Engineer: An arginine projects from a helix at the heart of this site on ADP-ribosyl-(dinitrogen reductase) hydrolase from Massilia. The target sequence is: MITAAEIEQCFMNREGGLCVDTRAHHLTDPLTNWFVAKTDQNRVLKIMFVPVKDGVELKSAYEATVEICRIYNKYAKP

The starting antibody Fv is: VH: QVQLVQSGAEVKKPGSSVKVSCKASGGTSSNDVTSWVRQAPGQGLEWMGGIHPKYGLTNYAQKFQGRVTITADESTSTAYMELSSLRSEDTAVYYCARYDDRTYDDGMDVWGQGTTVTVSS VL: QSVLTQPPSVSEAPRQRVTISCSGSSSNIGGNDVNWYQQLPGKAPKLLIYYDDERASGVSDRFSGSKSGTSASLAISGLQSEDEADYYCAAFDDSRNAWVFGGGTQLTVL

A model of the two together, with the target as the first chain:
Amino acid sequence: MITAAEIEQCFMNREGGLCVDTRAHHLTDPLTNWFVAKTDQNRVLKIMFVPVKDGVELKSAYEATVEICRIYNKYAKP
Amino acid sequence: QVQLVQSGAEVKKPGSSVKVSCKASGGTSSNDVTSWVRQAPGQGLEWMGGIHPKYGLTNYAQKFQGRVTITADESTSTAYMELSSLRSEDTAVYYCARYDDRTYDDGMDVWGQGTTVTVSS
Amino acid sequence: QSVLTQPPSVSEAPRQRVTISCSGSSSNIGGNDVNWYQQLPGKAPKLLIYYDDERASGVSDRFSGSKSGTSASLAISGLQSEDEADYYCAAFDDSRNAWVFGGGTQLTVL
Repeated sequence: MITAAEIEQCFMNREGGLCVDTRAHHLTDPLTNWFVAKTDQNRVLKIMFVPVKDGVELKSAYEATVEICRIYNKYAKP
Repeated sequence: QVQLVQSGAEVKKPGSSVKVSCKASGGTSSNDVTSWVRQAPGQGLEWMGGIHPKYGLTNYAQKFQGRVTITADESTSTAYMELSSLRSEDTAVYYCARYDDRTYDDGMDVWGQGTTVTVSS
Repeated sequence: QSVLTQPPSVSEAPRQRVTISCSGSSSNIGGNDVNWYQQLPGKAPKLLIYYDDERASGVSDRFSGSKSGTSASLAISGLQSEDEADYYCAAFDDSRNAWVFGGGTQLTVL
């Protein structure tokens, strides 16, 4: 179970850029952004959100996998 | 240009374990995922699992869960795959393959030469 | 049993065109990009196509890929004897959290 505190830690701890919610050829929602980051306890999560006025709207959070991390590190933009 | 060199052929008895190494040269990144893929004689390719060294994450195909361990030593640019409780059905060529983070290609674009593991009594 | 379905073999004359089909499901080809690999006899596989239809570096424009729904196709035009190989489709499968391959297709150039 992923807690709100863990999600907030991932936003605070993000060191990389952002991805859109799909690979380059198959965008499904160009407004949804995502990133991979660690919680304070080194749990690795994928965080998906939409930027809104004055913040973000959280869409989902998952445990990151090897494939999720591979895609993030290759394609994230600052 | 990255090259992958694997350890040599192994002959093993049923019930034992094998550990295959895969050393990378020619420039590497901690973001380079290494996958392990095997091919039994006359059969197709079968993905076993992979490792992301930066995050220390591994994932395994369900078929191998509990028998396979994939590790990496970044100081030597070497990945390892260990398969335990070997059976005759594990006789195969074992490949390592990498997703080179520095190229525009998106796939397993660098492959080792393969390591033949033969399991027989 | 392979997760993705390919014909076991195809054959065609030199300079002609052949297609190799690959059938999957919504958890793999339907939601994720298809890669194609060539394996020459006795060699390691080589990446040919990624993103359904993008050629890997150094791959001839005689090779092309396509996808529709949960099926993909590799086409090879201007067939040459050096194209004789086994060809594998591959995709990430979200439900398995794993890469899955087709069973492979042996191409013979007659």

Analyst: Every structure and outcome here is computed, with no experimental confirmation. H: and L: mark the binder's heavy and light chains, each numbered sequentially, and target residues have no prefix. That arginine is Arg70. CDR-H3 meets it along with Lys74 and Tyr75, while CDR-H2 covers a patch around Val36, Val44 and Cys69.

Engineer: H:Leu57 rests against Val44, Ala64 and Thr65, and H:Asp101 grazes Asn73 and Lys74. Are H:Leu57 to Phe and H:Asp101 to Leu likely to reinforce the interaction?

Analyst: No, they are predicted to undermine it severely. No reliable pose emerges. The ring may crowd the patch, or the lost charge may matter near Lys74.

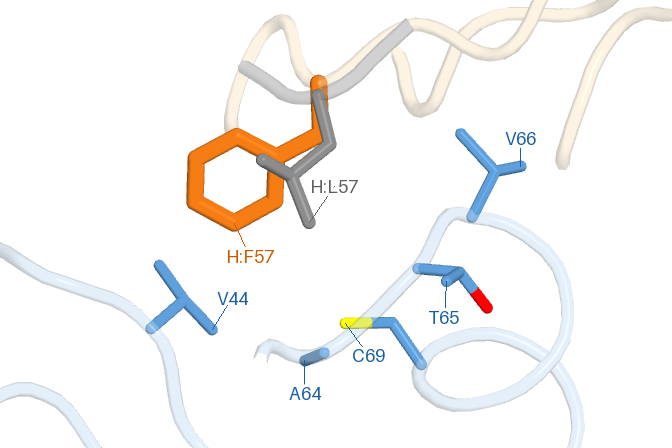
H:Leu57 to Phe, overlaid on the earlier pose near Val44, Ala64 and Thr65, with the old side chain gray, the new orange and target residues blue. The close-ups each come from a single predicted structure, whose polar contacts are dashed; the text counts only contacts that most of the models share.

Engineer: L:Tyr51 touches and hydrogen-bonds to Tyr75. Would L:Tyr51 to His with H:Leu57 to Gln make binding worse or better?

Analyst: Worse, by prediction, with the placement uncertain. Both substitutions reduce nonpolar surface at the interface, so either could be responsible.

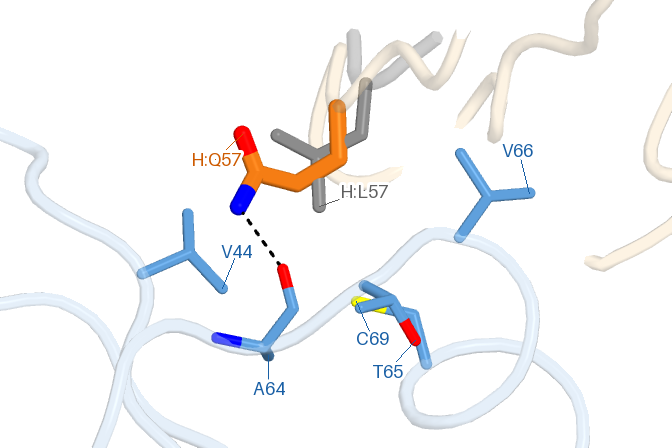
H:Leu57 to Gln, near Val44, Ala64 and Thr65.

Engineer: L:Asp33 forms a salt bridge with Arg23, and L:Ala98 has no lasting contact. What follows from L:Asp33 to Glu and L:Ala98 to Gly?

Analyst: Predicted binding is about the same, so neither is kept. Neither new residue holds the target, suggesting that the bridge contributes little.

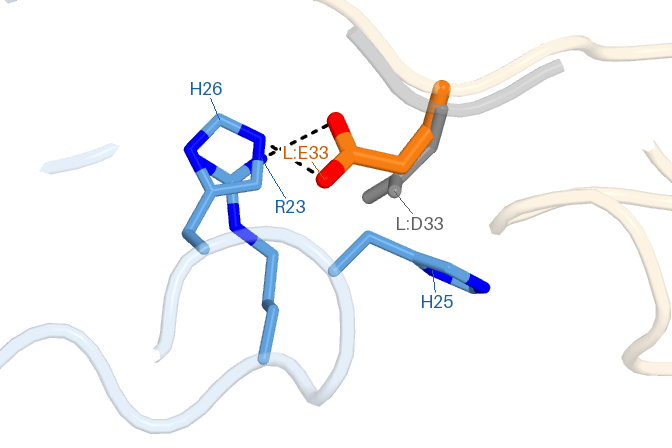
L:Asp33 to Glu, near Arg23, His25 and His26.

Engineer: L:Asn97 lies against Thr65, while L:Asp52 has no regular partner. Should I worry that L:Asn97 to Lys and L:Asp52 to Glu might wreck binding?

Analyst: No, they seem to leave modelled binding alone, and the current lead stays. Lysine still meets Thr65, and glutamate remains unengaged.

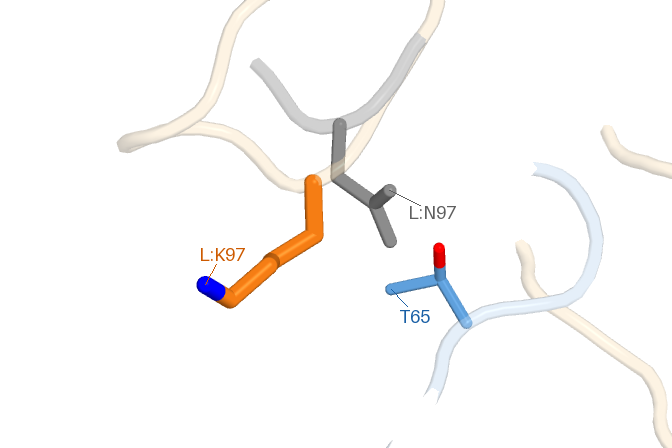
L:Asn97 to Lys, beside Thr65.

Engineer: H:Asn31 sits against Asn73. Is H:Asn31 to Asp, with H:Asp101 to Phe, likely to reinforce the interaction?

Analyst: No, a large loss is predicted, with no dependable pose. Again a hydrophobic replacement for H:Asp101 accompanies a steep drop, though neither candidate isolates it.

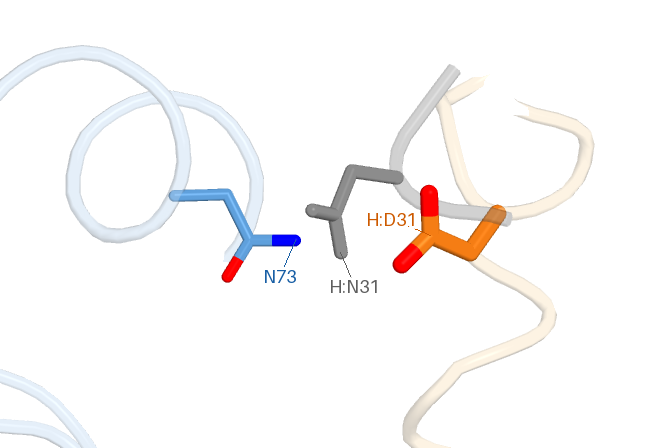
H:Asn31 to Asp, beside Asn73.

Engineer: H:Tyr55 covers Val36, Val44 and Cys69 and hydrogen-bonds to Asn73, while L:Glu54 makes no stable contact. Would H:Tyr55 to Glu with L:Glu54 to Asp be worse or better?

Analyst: Far worse in the predictions, and the binder finds no settled position. Putting a carboxylate on that nonpolar patch is probably costly.

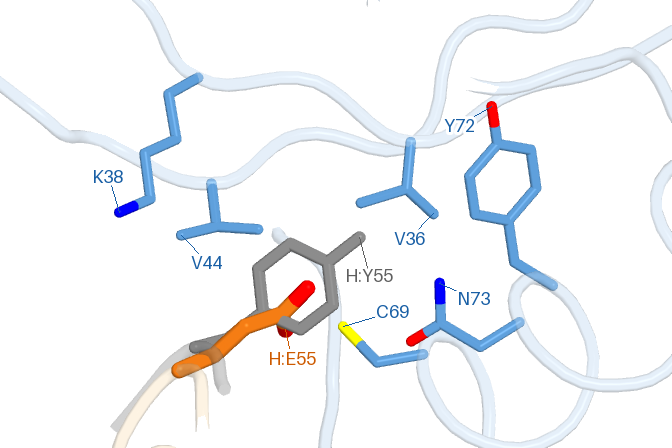
H:Tyr55 to Glu, overlaid on the earlier pose near Val36, Val44, Cys69 and Asn73.

Engineer: H:Val33 nestles against Val66 and Arg70. What does H:Val33 to Ile do alongside L:Asn97 to Lys?

Analyst: Computed binding becomes much weaker, and the pose is unresolved. The lysine is tolerated in an earlier candidate, so suspicion falls on isoleucine or the combination.

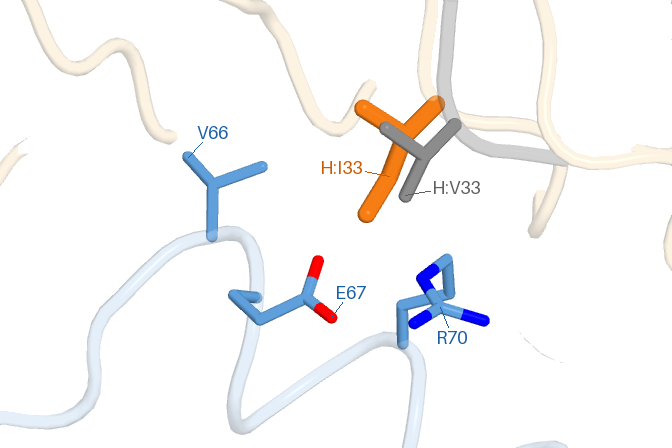
H:Val33 to Ile, near Val66, Glu67 and Arg70.

Engineer: H:His52 contacts Val66 and Cys69 and hydrogen-bonds to Asn73. I'm worried H:His52 to Lys might wreck binding. Should I be?

Analyst: Yes, binding is predicted to worsen sharply, leaving no trustworthy pose. A flexible, charged chain probably cannot replace a compact ring against these nonpolar residues.

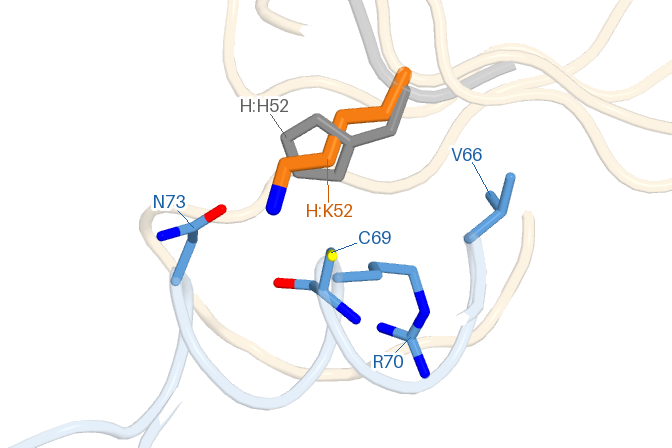
H:His52 to Lys, overlaid on the earlier pose near Val66, Cys69 and Asn73.

Engineer: L:Trp99 leans on Glu67. Is L:Trp99 to Phe likely to reinforce the interaction?

Analyst: No, it is expected to undermine it. The smaller ring hardly reaches Glu67, and H:Asp106 loses its packing against Tyr75. Tryptophan's breadth seems useful here.

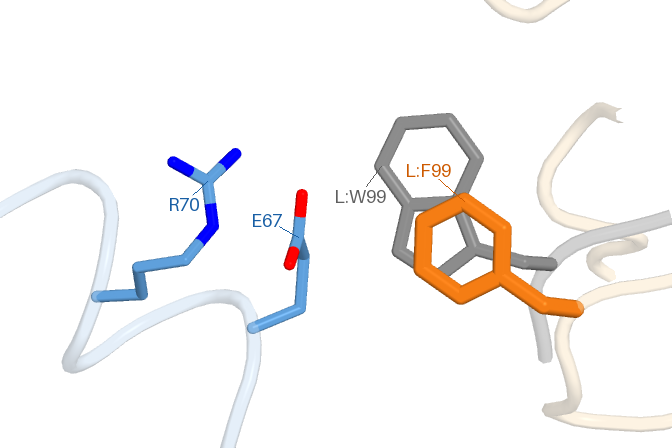
L:Trp99 to Phe, near Glu67 and Arg70.

Engineer: Hypothetically, would L:Glu54 to Ser, at a position without a consistent target contact, be worse or better?

Analyst: Worse, as modelled. Serine has no such contact either, so the contacts don't explain it.

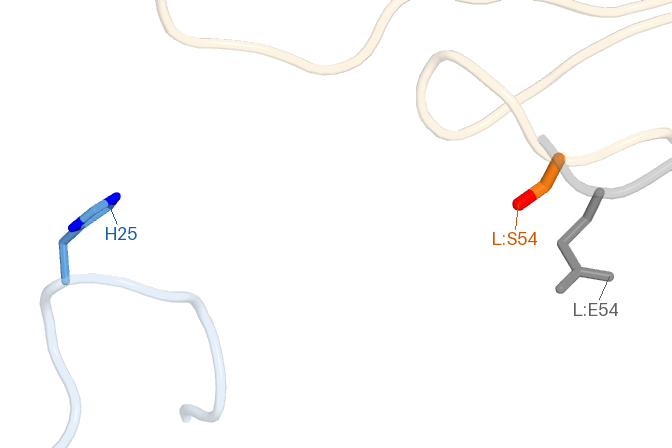
L:Glu54 to Ser, shown with His25.

Engineer: H:Tyr99 presses on Arg70, and H:Tyr104 brushes Lys74. What consequence do H:Tyr99 to Phe and H:Tyr104 to Asp have?

Analyst: Predicted binding becomes stronger, making this the current lead. Both contacts persist, and H:Asp101 gains a hydrogen bond to the Lys74 backbone. Packing against Arg70 apparently needs no hydroxyl, and extra negative charge may suit Lys74, but the credit cannot be divided.

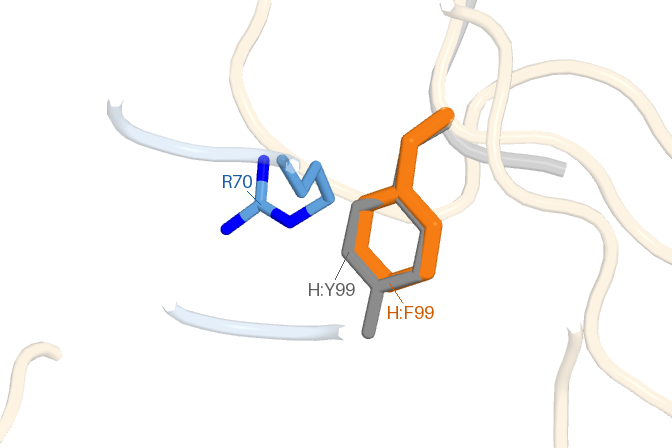
H:Tyr99 to Phe, beside Arg70.

Engineer: In the current lead, H:Asn31 meets Asn73, and H:Leu57 meets Val44 and Thr65. Should H:Asn31 to Ser with H:Leu57 to Gly worry me?

Analyst: Yes, binding is predicted to worsen. Serine only skims Asn73, while glycine gives up leucine's contacts and just grazes Val66. Both may be too small to fill their places.

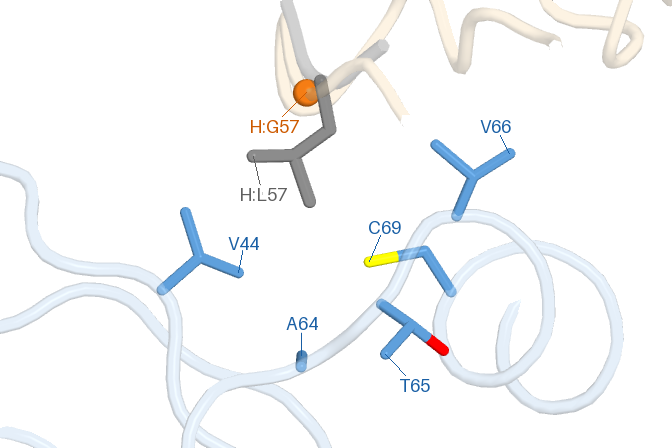
H:Leu57 to Gly, near Val44, Thr65 and Val66.

Engineer: H:Asp106 forms a salt bridge with Arg70, and both touches and hydrogen-bonds to Tyr75. Is H:Asp106 to Asn likely to reinforce the interaction?

Analyst: No, the prediction has it undermined. Asparagine hydrogen-bonds to both residues but loses the salt bridge and the packing. Since the shapes are so similar, the charge probably matters.

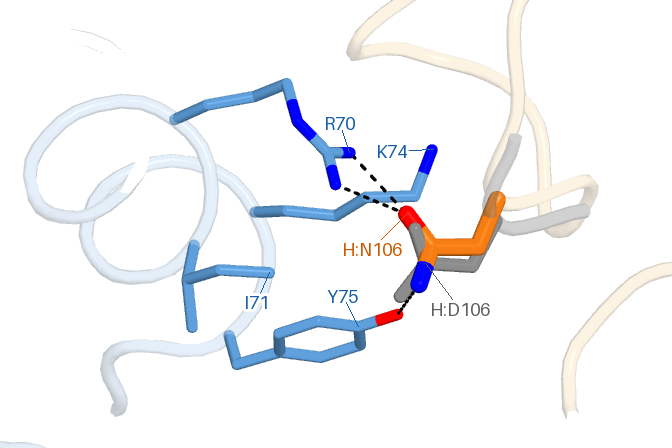
H:Asp106 to Asn, near Arg70, Lys74 and Tyr75.

Engineer: Would H:Val33 to Tyr, where valine touches Val66 and Arg70, make binding worse or better?

Analyst: Worse, by prediction. Tyrosine keeps those partners, but H:His52 loses its hydrogen bond to Asn73, and H:Asn31 and H:Leu57 lose some packing. Other contacts form, suggesting that the added bulk displaces its neighbours.

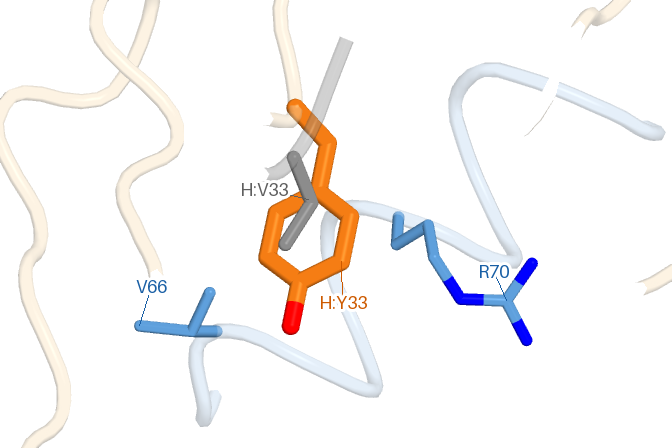
H:Val33 to Tyr, beside Val66 and Arg70.

Engineer: H:Tyr55 currently lies across Val36, Val44 and Cys69. What consequence does H:Tyr55 to Trp have?

Analyst: Modelled binding becomes stronger, and this becomes the current lead. Tryptophan keeps those contacts, extends to Ala37, Lys38 and Tyr72, and hydrogen-bonds to Asn73 as H:His52 lets go of it. The larger ring probably fills the space between strands and helix more completely.

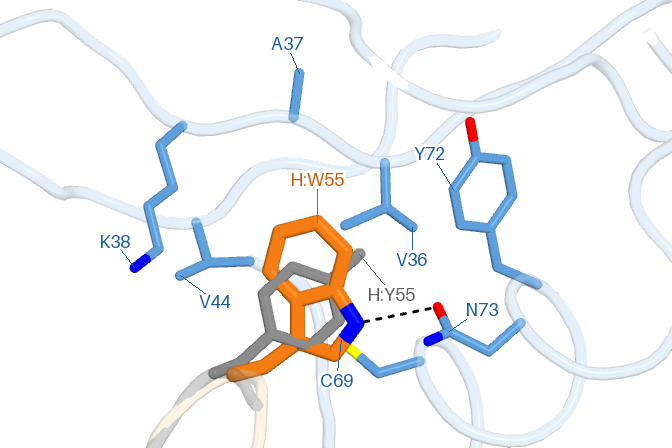
H:Tyr55 to Trp, among Val36, Ala37, Lys38, Val44, Cys69, Tyr72 and Asn73.

Engineer: With that ring on the patch and H:Asp106 paired with Arg70, should I worry about H:Trp55 to Asp plus H:Asp106 to Ile?

Analyst: Yes, binding is predicted to worsen greatly, and no credible pose remains. The candidate puts charge on a nonpolar surface and removes it beside arginine, and both probably hurt.

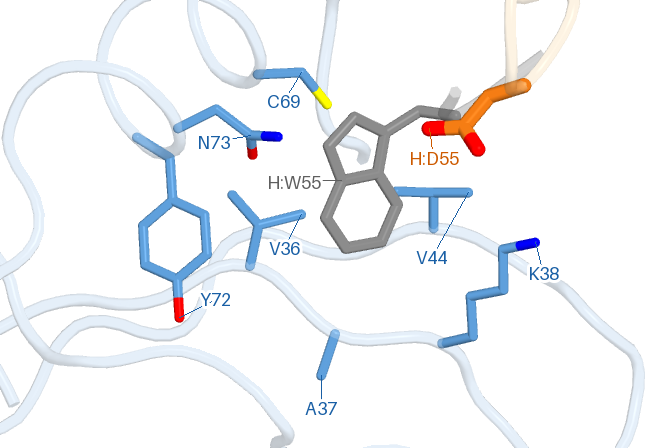
H:Trp55 to Asp, overlaid on the earlier pose near Val36, Val44, Cys69 and Tyr72.

Engineer: Are H:Trp55 to Phe on that patch and H:Val33 to Ile, beside Val66 and Arg70, likely to reinforce the interaction?

Analyst: No, they are expected to undermine it. Isoleucine retains valine's partners, but phenylalanine loses Ala37, Tyr72 and the bond to Asn73. The smaller ring is a plausible cause, though isoleucine may contribute.

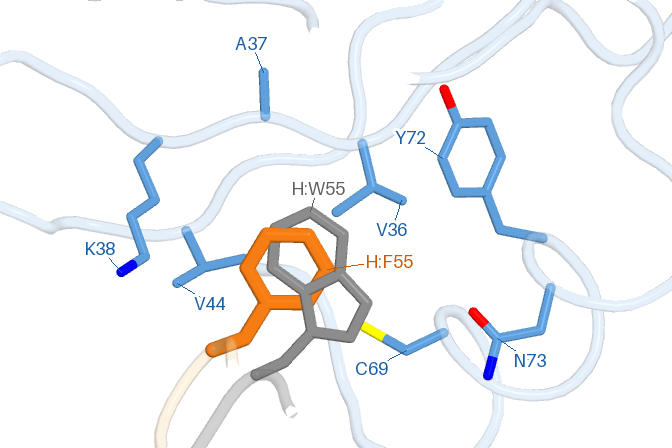
H:Trp55 to Phe, near Val36, Ala37, Val44, Tyr72 and Asn73.

Engineer: H:Lys54 scarcely reaches Asn73, while L:Tyr51 still touches and hydrogen-bonds to Tyr75. Would H:Lys54 to Gly with L:Tyr51 to Val be worse or better?

Analyst: Better in the predictions, so both join the current lead. Glycine has no lasting contact, valine only brushes Tyr75, and H:Asp100 loses its backbone hydrogen bond to Lys74, so the contacts don't explain the gain. Glycine might ease the loop beside H:Trp55, but neither substitution is tested alone.

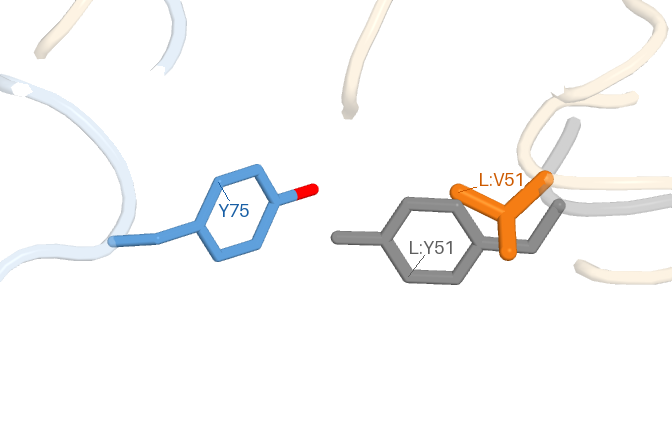
L:Tyr51 to Val, beside Tyr75.

Engineer: Which design comes out best overall?

Analyst: That one, with a confidently modelled interface and far better predicted binding than the start. It carries H:Lys54 to Gly, H:Tyr55 to Trp, H:Tyr99 to Phe, H:Tyr104 to Asp and L:Tyr51 to Val. Its sequence is: VH: QVQLVQSGAEVKKPGSSVKVSCKASGGTSSNDVTSWVRQAPGQGLEWMGGIHPGWGLTNYAQKFQGRVTITADESTSTAYMELSSLRSEDTAVYYCARFDDRTDDDGMDVWGQGTTVTVSS VL: QSVLTQPPSVSEAPRQRVTISCSGSSSNIGGNDVNWYQQLPGKAPKLLIYVDDERASGVSDRFSGSKSGTSASLAISGLQSEDEADYYCAAFDDSRNAWVFGGGTQLTVL

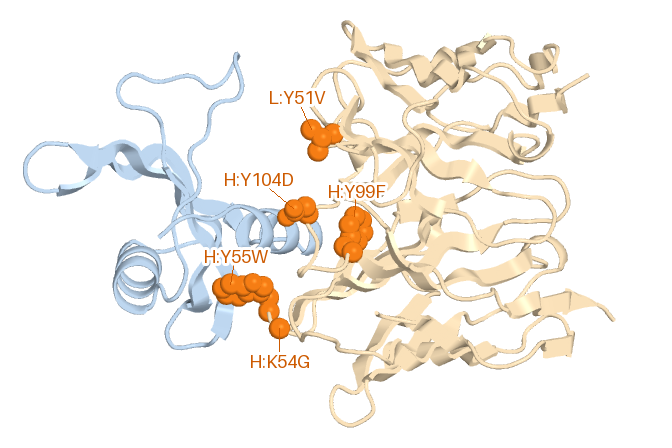
The final complex, with the target pale blue, the binder pale orange and side chains that differ from the start as orange spheres.

Engineer: What does this target want from a binder?

Analyst: The predictions favor a broad aromatic, H:Trp55, over Val36, Val44 and Cys69, supported by the compact ring of H:His52 and the aliphatic H:Leu57. Around Arg70 they favor a small H:Val33, a ring such as H:Phe99 and the negative charge of H:Asp106. The CDR-H3 backbone holds Lys74, and the large L:Trp99 reaches Glu67.

They argue against charged replacements for H:His52 or H:Trp55, shrinking either contacting tryptophan, enlarging H:Val33 and neutralizing H:Asp106. Paired substitutions suggest, less firmly, keeping H:Asn31, H:Leu57 and H:Asp101. The salt bridge to Arg23 and the light chain's hydrogen bond to Tyr75 appear dispensable.